# Editing a nanobody against a plant UDP-glycosyltransferase

A glutamate in a target loop stands out at this binding site, where a lysine, an arginine and a tyrosine of the starting nanobody converge on its side chain or backbone. Nearby lie a tryptophan and a helix rich in charged residues and methionines. The target is a UDP-glycosyltransferase domain-containing protein from fabids, possibly a single domain of it. All structures and binding effects here are computed and await experimental testing.

Target sequence: MWVACMSSSKKPRWIQWLDKKLEEKCSVLYVAFGSQAEISNEQLQEIGKGLEESMVNFLWVIRKNEWGLPEGFEERVGNRGIVVREWVDQREILMHESVEGFLSHCGWNSVLESICAGVPILAWPMMAEQHLNARMVEEEIKVGLRVETCNGSVRGFVKWEGLRKTVKELMEGEKGREGRKKVMELANMAKNAMQEGGSSWSTLNLLLQETK

Starting nanobody: QVQLVESGGGSVQAGGSLRLSCAASGYILFINKMGWFRQAPGKEREGVAALNLLRGSEYYADSVKGRFTVSLDNAKNTVYLQMNSLKPEDTALYYCAAKEVGRRPTVSAEDLTYWGQGTQVTVSA

A model of the two together, with the target as the first chain:
Amino acid sequence: MWVACMSSSKKPRWIQWLDKKLEEKCSVLYVAFGSQAEISNEQLQEIGKGLEESMVNFLWVIRKNEWGLPEGFEERVGNRGIVVREWVDQREILMHESVEGFLSHCGWNSVLESICAGVPILAWPMMAEQHLNARMVEEEIKVGLRVETCNGSVRGFVKWEGLRKTVKELMEGEKGREGRKKVMELANMAKNAMQEGGSSWSTLNLLLQETK
Amino acid sequence: QVQLVESGGGSVQAGGSLRLSCAASGYILFINKMGWFRQAPGKEREGVAALNLLRGSEYYADSVKGRFTVSLDNAKNTVYLQMNSLKPEDTALYYCAAKEVGRRPTVSAEDLTYWGQGTQVTVSA
């Protein structure tokens, strides 16, 4: 086996967990919604159940003040999932080879970081500009898909059944495969167009703003 | 499609160094990993080293760790294998290979989409 761990002598526990998932040849969904949106306990219940029932491996970053996880959730998912309440280096997670999907609120920086890492996006916009970013992700550049919200709700509440479905589509389905190809293509275009002294992030930002 | 062209093979004495190159051309926008395999006479092809082109992750077989280094020249779409402290058991035909983006974070010979024709490395005692 020539796939090996990253050489690092001191790693956060969630990076060590990702290393183990890479050794097991498992793909991981990274889940994070940024620091600004408040997620209700009811929504946290649905997210937890959706992730549990999807059977995917996940790394879920939760704010310290968010306590509404389903009872017994972490015990039931076991080593299939990890919940992190500490500060994380999001770029380090997205750049980890085991990470193959990102359930994101679609803040602009998160969208750019995910695309630069070649990670397709399951978009869950929560604020005005994020809705525009999510549309771009799914419809214009096609690097992912959107979560399904409840019928008749404008608040964007997501039931566990809809989350399970779209998570599995991203991670295992044909739309996910297409998104993964598109995101890789866009990331490589940004690298190939990169100016001396620049970065893929800055180049990608410029390219995407030109298409808006 | 994708074309992979190896160069840099040759003969050296044990303890010597060689640098292999693999230039990629064609529809490379979907390639996420490039790597090196080798096959010695009478043995099966084995993975040597690999590089994730976007994420920068490097992978090495245990037998070459500390002696071999992969790297990328992004402007030339070329991956290098720097081979130091060469041993006679490193003698083999070295192949460059590439993998298109996929669902799983594994790289094995059966998952690879494109192969170069190989370059010979011979290390004499």

Numbering is sequential along each chain and follows no antibody scheme, which makes the glutamate target Glu97. Each candidate is built from and compared with the best design so far, called the reference.

## Candidate 1: valine 101 to glycine

Binder Val101, in CDR3, rests against Arg180, Lys181 and Met184 of the target helix. With glycine, the predicted effect is strongly negative, and valine stays. The candidate cannot be placed reliably on the target. Valine probably supplies an important nonpolar contact with the methionine and the hydrocarbon stems of the charged residues.

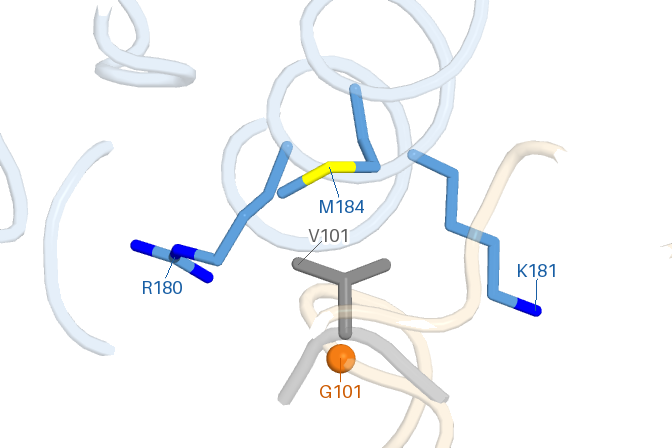
Valine 101 (gray) to glycine (orange), laid onto the reference pose, with target Arg180, Lys181 and Met184 (blue). Throughout, dashed lines are the polar contacts of just the one model drawn; only those that persist from model to model count as bonds in the text.

## Candidate 2: arginine 103 to histidine

Arg103 in CDR3 holds target Ser27 only through a backbone hydrogen bond. Histidine outperforms it in silico and enters the reference.

The backbone bond survives, and His103 now lies against target Glu172 and Arg177 while hydrogen-bonding to Arg177, Arg180 and the Met171 backbone. Binder Arg55 loses its bond to the Glu97 backbone. A compact, mostly neutral ring likely suits this arginine-rich patch better than another positive charge.

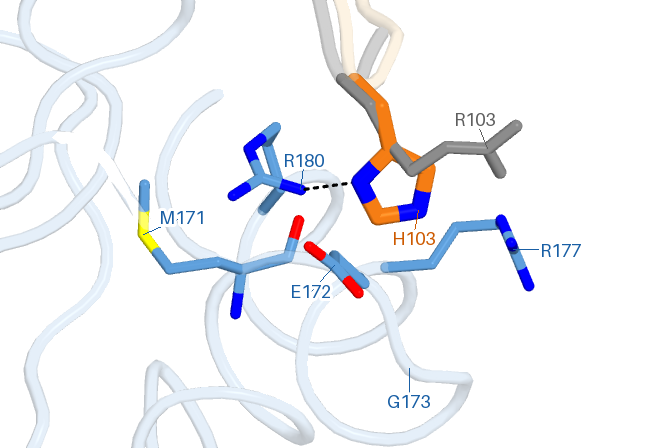
Arginine 103 to histidine, with target Met171, Glu172, Arg177 and Arg180.

## Candidate 3: arginine 55 to tyrosine

Arg55 in CDR2 leans on target Met95 and hydrogen-bonds to the backbones of His96, Val99 and Ala117. Tyrosine is predicted to be severely damaging and is dropped. No dependable binding pose emerges. Arginine can donate hydrogen bonds to backbone carbonyls in several directions, which a rigid phenol probably cannot imitate.

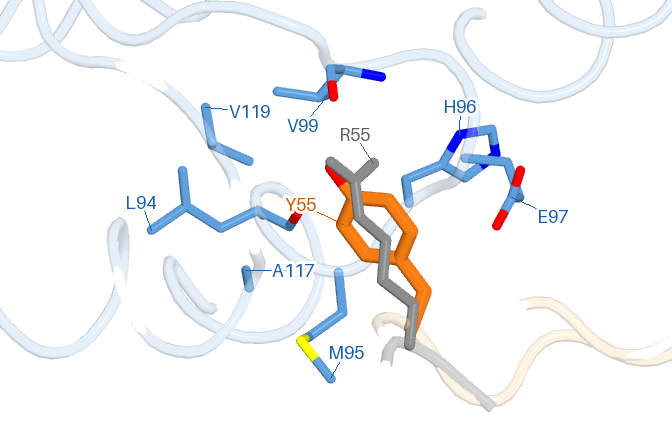
Arginine 55 to tyrosine, laid onto the reference pose, with target Met95, His96, Val99 and Ala117.

## Candidate 4: valine 101 to glycine

In the His103 reference, binder Val101 still meets target Arg180, Lys181 and Met184. Glycine underperforms in silico by a wide margin, so the reference stands. The placement is again uncertain, suggesting that the histidine's added contacts cannot make up for the valine.

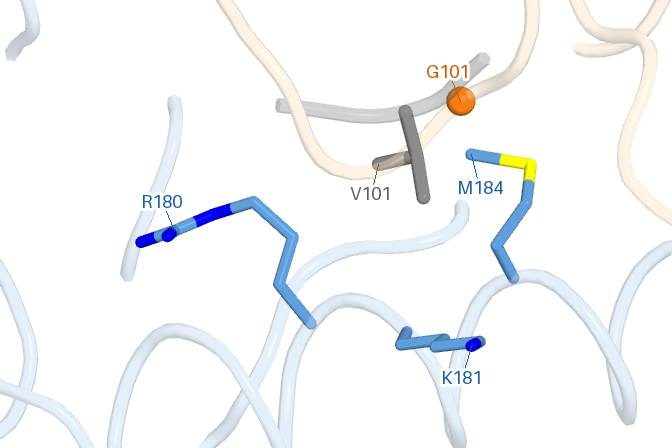
Valine 101 to glycine, with target Arg180, Lys181 and Met184.

## Candidate 5: arginine 104 to isoleucine and leucine 112 to methionine

Neither Arg104 nor Leu112, both in CDR3, touches the target consistently. Together the edits are predicted to be beneficial, and both are carried forward.

Ile104 grazes target Lys25 and Ser27, while Met112 finds no lasting partner. Binder Ser57 gains a hydrogen bond to Glu97, and binder Pro105 settles against Ser27 and Ser98. Removing a positive charge near Lys25 may help the loop approach, but neither edit can be credited alone.

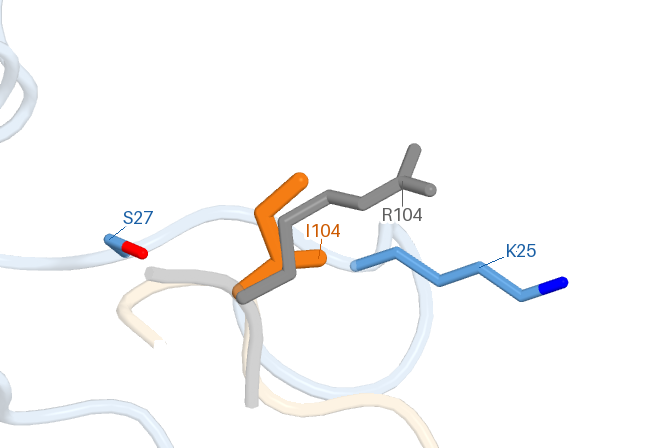
Arginine 104 to isoleucine, with target Lys25 and Ser27.

## Candidate 6: glycine 102 to tyrosine

Gly102 in CDR3 just brushes target Glu100 and Arg180. The predicted effect of tyrosine is negative, and glycine is kept. Despite its size, Tyr102 makes only faint contact with Arg180, and binder Asn32 leaves target Met184. The loop may need glycine's small size or flexibility here.

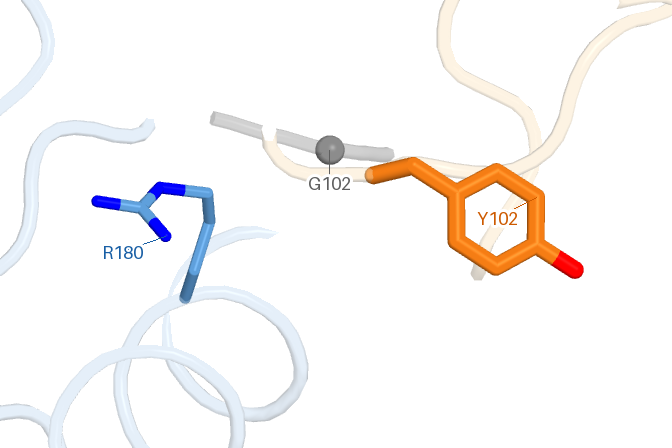
Glycine 102 to tyrosine, with target Arg180.

## Candidate 7: valine 101 to glycine

With Ile104 and Met112 now in the binder, Val101 continues to cover target Arg180, Lys181 and Met184. Glycine is predicted to be deleterious, though less drastically than before, and is not adopted.

Gly101 has no stable contact. Binder Pro105 also lets go of target Cys26, Ser27 and Ser98, although binder Leu29 picks up Met189. The valine may therefore help position the rest of CDR3.

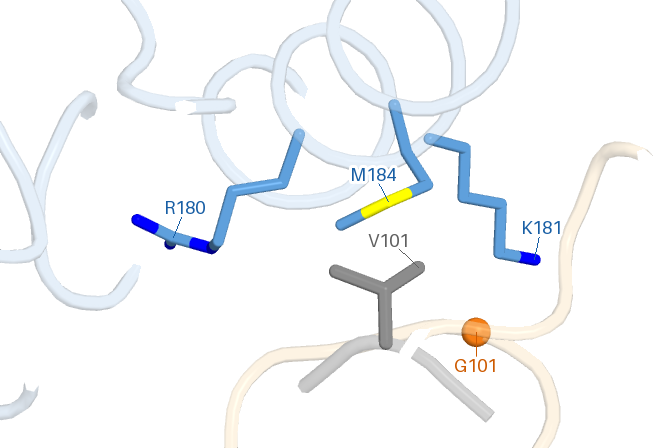
Valine 101 to glycine, beside target Arg180, Lys181 and Met184.

## Candidate 8: asparagine 52 to phenylalanine and tyrosine 59 to threonine

Asn52 and Tyr59 in CDR2 each touch and hydrogen-bond to target Glu97. The double edit underperforms in silico, leaving the reference unchanged.

Phe52 still meets Glu97 but makes no hydrogen bond, and Thr59 falls out of steady contact. The pose shifts: binder Arg55 regains the Glu97 backbone, while His103 loses its bond to target Ser27 and Pro105 parts from target Leu22 and Lys25. Depriving a carboxylate of donors is a likely cost, though this candidate cannot divide it between the edits.

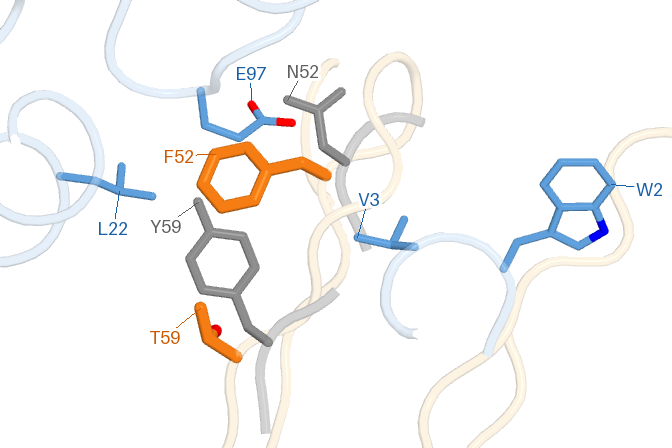
Asparagine 52 to phenylalanine and tyrosine 59 to threonine, with target Trp2, Val3, Leu22 and Glu97.

## Candidate 9: tyrosine 27 to tryptophan and isoleucine 104 to proline

Tyr27 in CDR1 hydrogen-bonds to target Glu185, and Ile104 in CDR3 skims Lys25 and Ser27. The pair is predicted to be damaging, so neither edit is kept.

Trp27 loses Glu185, and Pro104 only brushes Lys25. Binder His103 trades its backbone bond to target Ser27 for a side-chain one, and binder Pro105 loses Ser27. The missing hydroxyl, a loop stiffened by adjacent prolines, or both could be responsible.

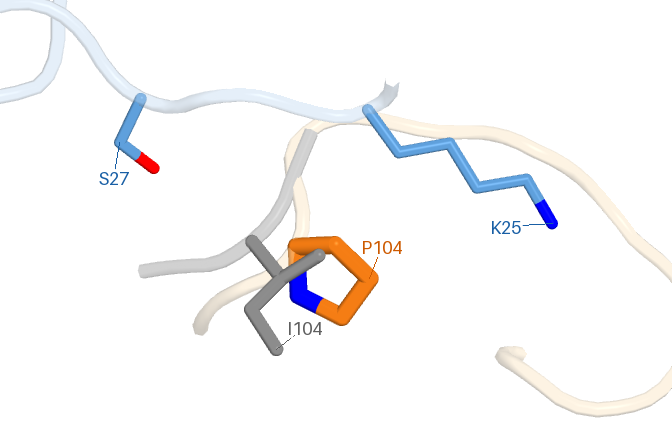
Isoleucine 104 to proline, with target Lys25 and Ser27.

## Candidate 10: tyrosine 59 to threonine

Binder Tyr59, which lies against target Glu97 and hydrogen-bonds to it, is now edited alone. The predicted effect is negative, and tyrosine remains. Thr59 makes no lasting contact, and binder Pro105 slips off target Lys25. Threonine also carries a hydroxyl, but is probably too short to deliver it to the glutamate.

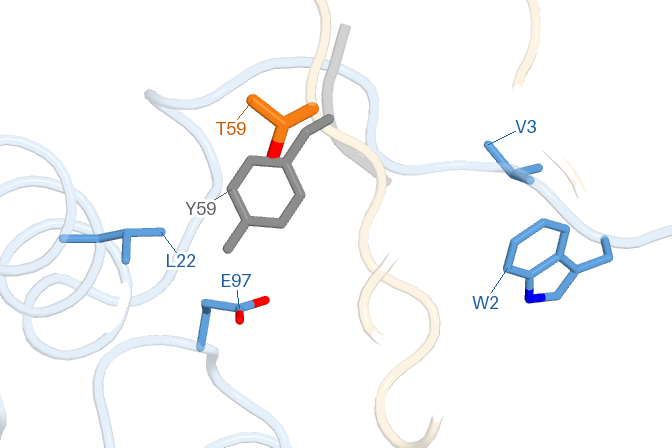
Tyrosine 59 to threonine, with target Trp2, Val3, Leu22 and Glu97.

## Candidate 11: arginine 55 to histidine

Binder Arg55 reaches along target Met95 to the backbones of His96, Val99 and Ala117. Histidine underperforms heavily in silico and is discarded.

His55 touches Met95 and bonds to the Met95 and Ala117 backbones, but misses His96 and Val99. Elsewhere, binder His103 gains a bond to Arg177 and binder Asn32 loses Met184. As with tyrosine, a ring seems unable to match arginine's reach, charge and spread of donors.

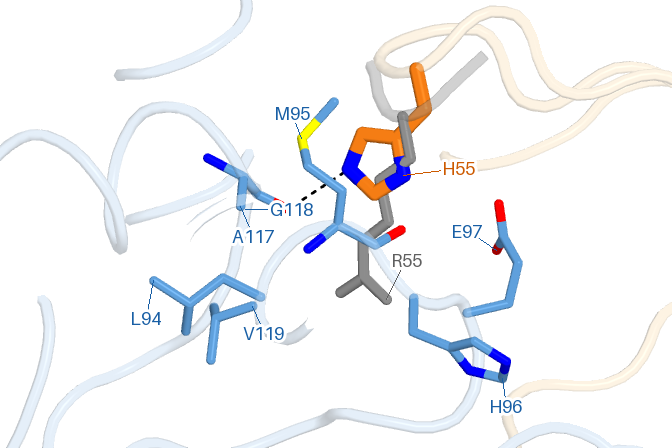
Arginine 55 to histidine, with target Met95, His96, Glu97 and Ala117.

## Candidate 12: isoleucine 31 to valine

Ile31 in CDR1 makes glancing contact with target Met184 and Asn188. Valine is predicted to be neutral, and the reference keeps isoleucine. The same light contacts persist, and binder Tyr59 picks up target Ala4. The deleted methyl group apparently contributes little.

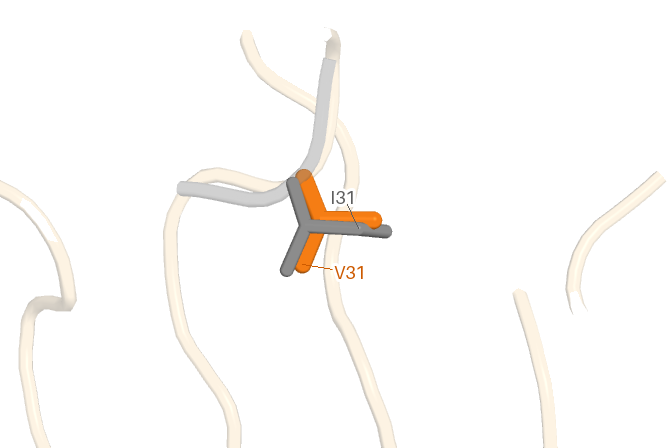
Isoleucine 31 to valine, with no target residue close enough to be drawn.

## Candidate 13: leucine 54 to asparagine

Leu54 in CDR2 nestles among target Ala117, Met184 and Ala187. Asparagine is predicted to be highly deleterious, so leucine stays.

Asn54 keeps Met184 and hydrogen-bonds to the Cys116 and Ala117 backbones, but gives up the close fit against the alanines. Binder Pro105 also loses target Lys25. In this nonpolar spot, the new bonds probably cannot repay the lost hydrophobic contact and the cost of stripping water from an amide.

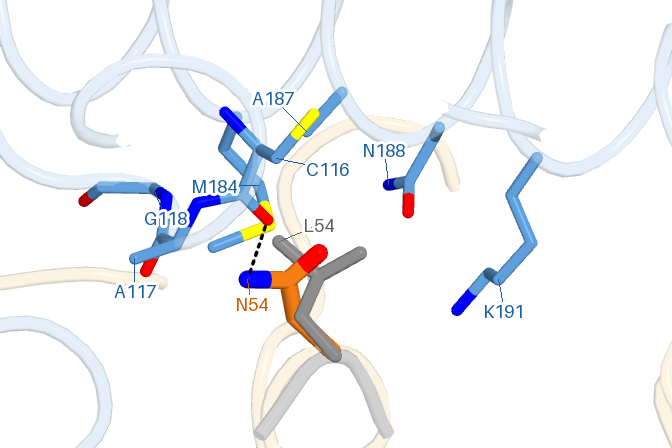
Leucine 54 to asparagine, with target Cys116, Ala117, Met184 and Ala187.

## Candidate 14: asparagine 32 to serine

Asn32 in CDR1 sits against target Met184. Serine is predicted to be advantageous, making this candidate the reference. Ser32 scarcely reaches Met184 and nothing new forms, so the contacts do not explain the gain.

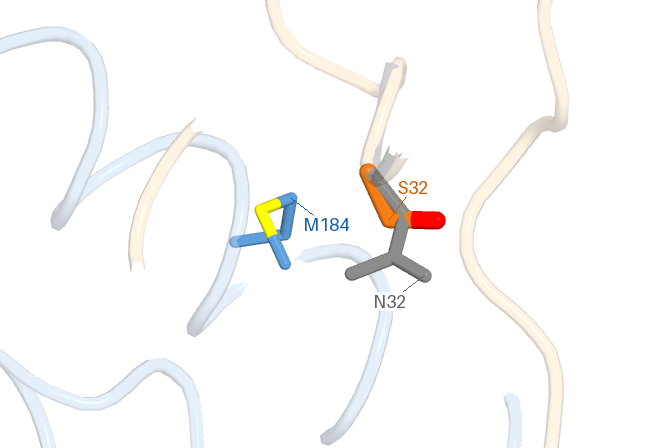
Asparagine 32 to serine, with target Met184.

## Candidate 15: phenylalanine 30 to threonine

Phe30 in CDR1 lies across target Lys181 and Glu185. For threonine the predicted effect is positive, and the edit joins the reference.

Thr30 keeps both partners. Binder Tyr27 closes onto Glu185, binder Tyr59 meets Trp2, and the binder's Gly102 backbone bonds to Arg180. Meanwhile, binder Leu29 and Pro105 no longer rest on Asn188 and Lys25, respectively. A small polar residue may suit this charged surface better than a phenyl ring and let the loops settle.

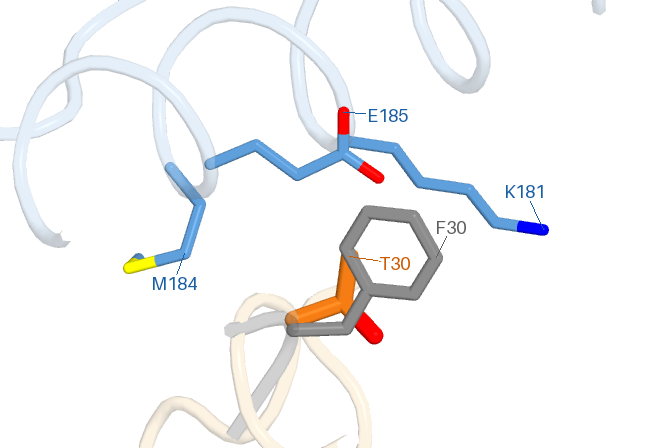
Phenylalanine 30 to threonine, with target Lys181, Met184 and Glu185.

## Candidate 16: proline 105 to valine

Pro105 in CDR3 fits against target Leu22, Cys26, Ser27 and Ser98. Valine underperforms in silico, and proline is retained.

Val105 keeps Leu22 but otherwise moves to Lys25 and Glu100. The hydrogen bonds from binder Gly102 to Arg180 and from binder His103 to the Gly173 backbone disappear, as does Tyr59's contact with target Trp2. Proline's ring likely holds CDR3 in a shape that serves its neighbors.

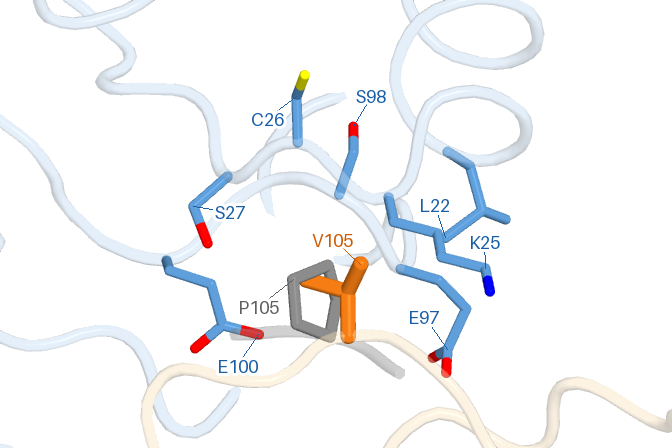
Proline 105 to valine, with target Leu22, Lys25, Cys26, Ser27, Ser98 and Glu100.

## The final design

The best design is candidate 15, which far outperforms the starting nanobody in silico and has a confidently modelled interface. It carries phenylalanine 30 to threonine, asparagine 32 to serine, arginine 103 to histidine, arginine 104 to isoleucine and leucine 112 to methionine.

Final nanobody: QVQLVESGGGSVQAGGSLRLSCAASGYILTISKMGWFRQAPGKEREGVAALNLLRGSEYYADSVKGRFTVSLDNAKNTVYLQMNSLKPEDTALYYCAAKEVGHIPTVSAEDMTYWGQGTQVTVSA

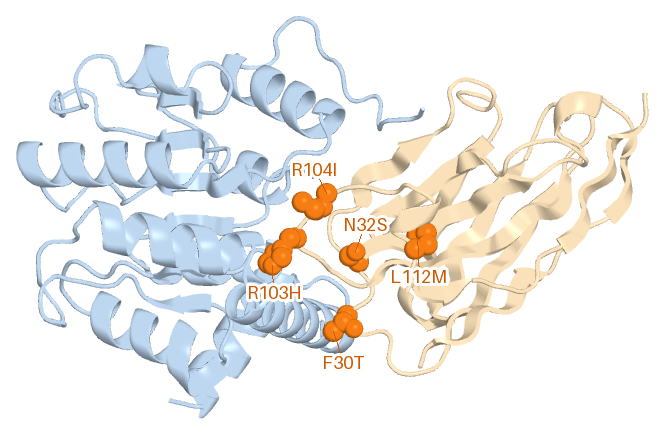
The final complex, with the target pale blue, the binder pale orange and the side chains that differ from the start as orange spheres.

## What this target wants from a binder

The predictions favor an interface built on binder Leu54, Arg55 and Val101. Positions 54 and 101 call for aliphatic side chains around target Met184, and position 55 for arginine's long reach to the target backbone. Target Glu97 is best served by the binder's Lys33 salt bridge and by hydrogen bonds from Asn52, Ser57 and Tyr59. Binder Phe37, Ala50 and Val107 cover target Trp2, though no candidate tests them.

In CDR3, the predictions prefer glycine at 102, histidine at 103 beside the target's arginines, and proline at 105, with Ile104 and Met112 supported only as a pair. In CDR1, they favor small polar residues at 30 and 32. They argue against deleting the side chain at 101, placing a ring at 55 or 102, shortening Tyr59, or exchanging the nonpolar contact at 54 for hydrogen bonds.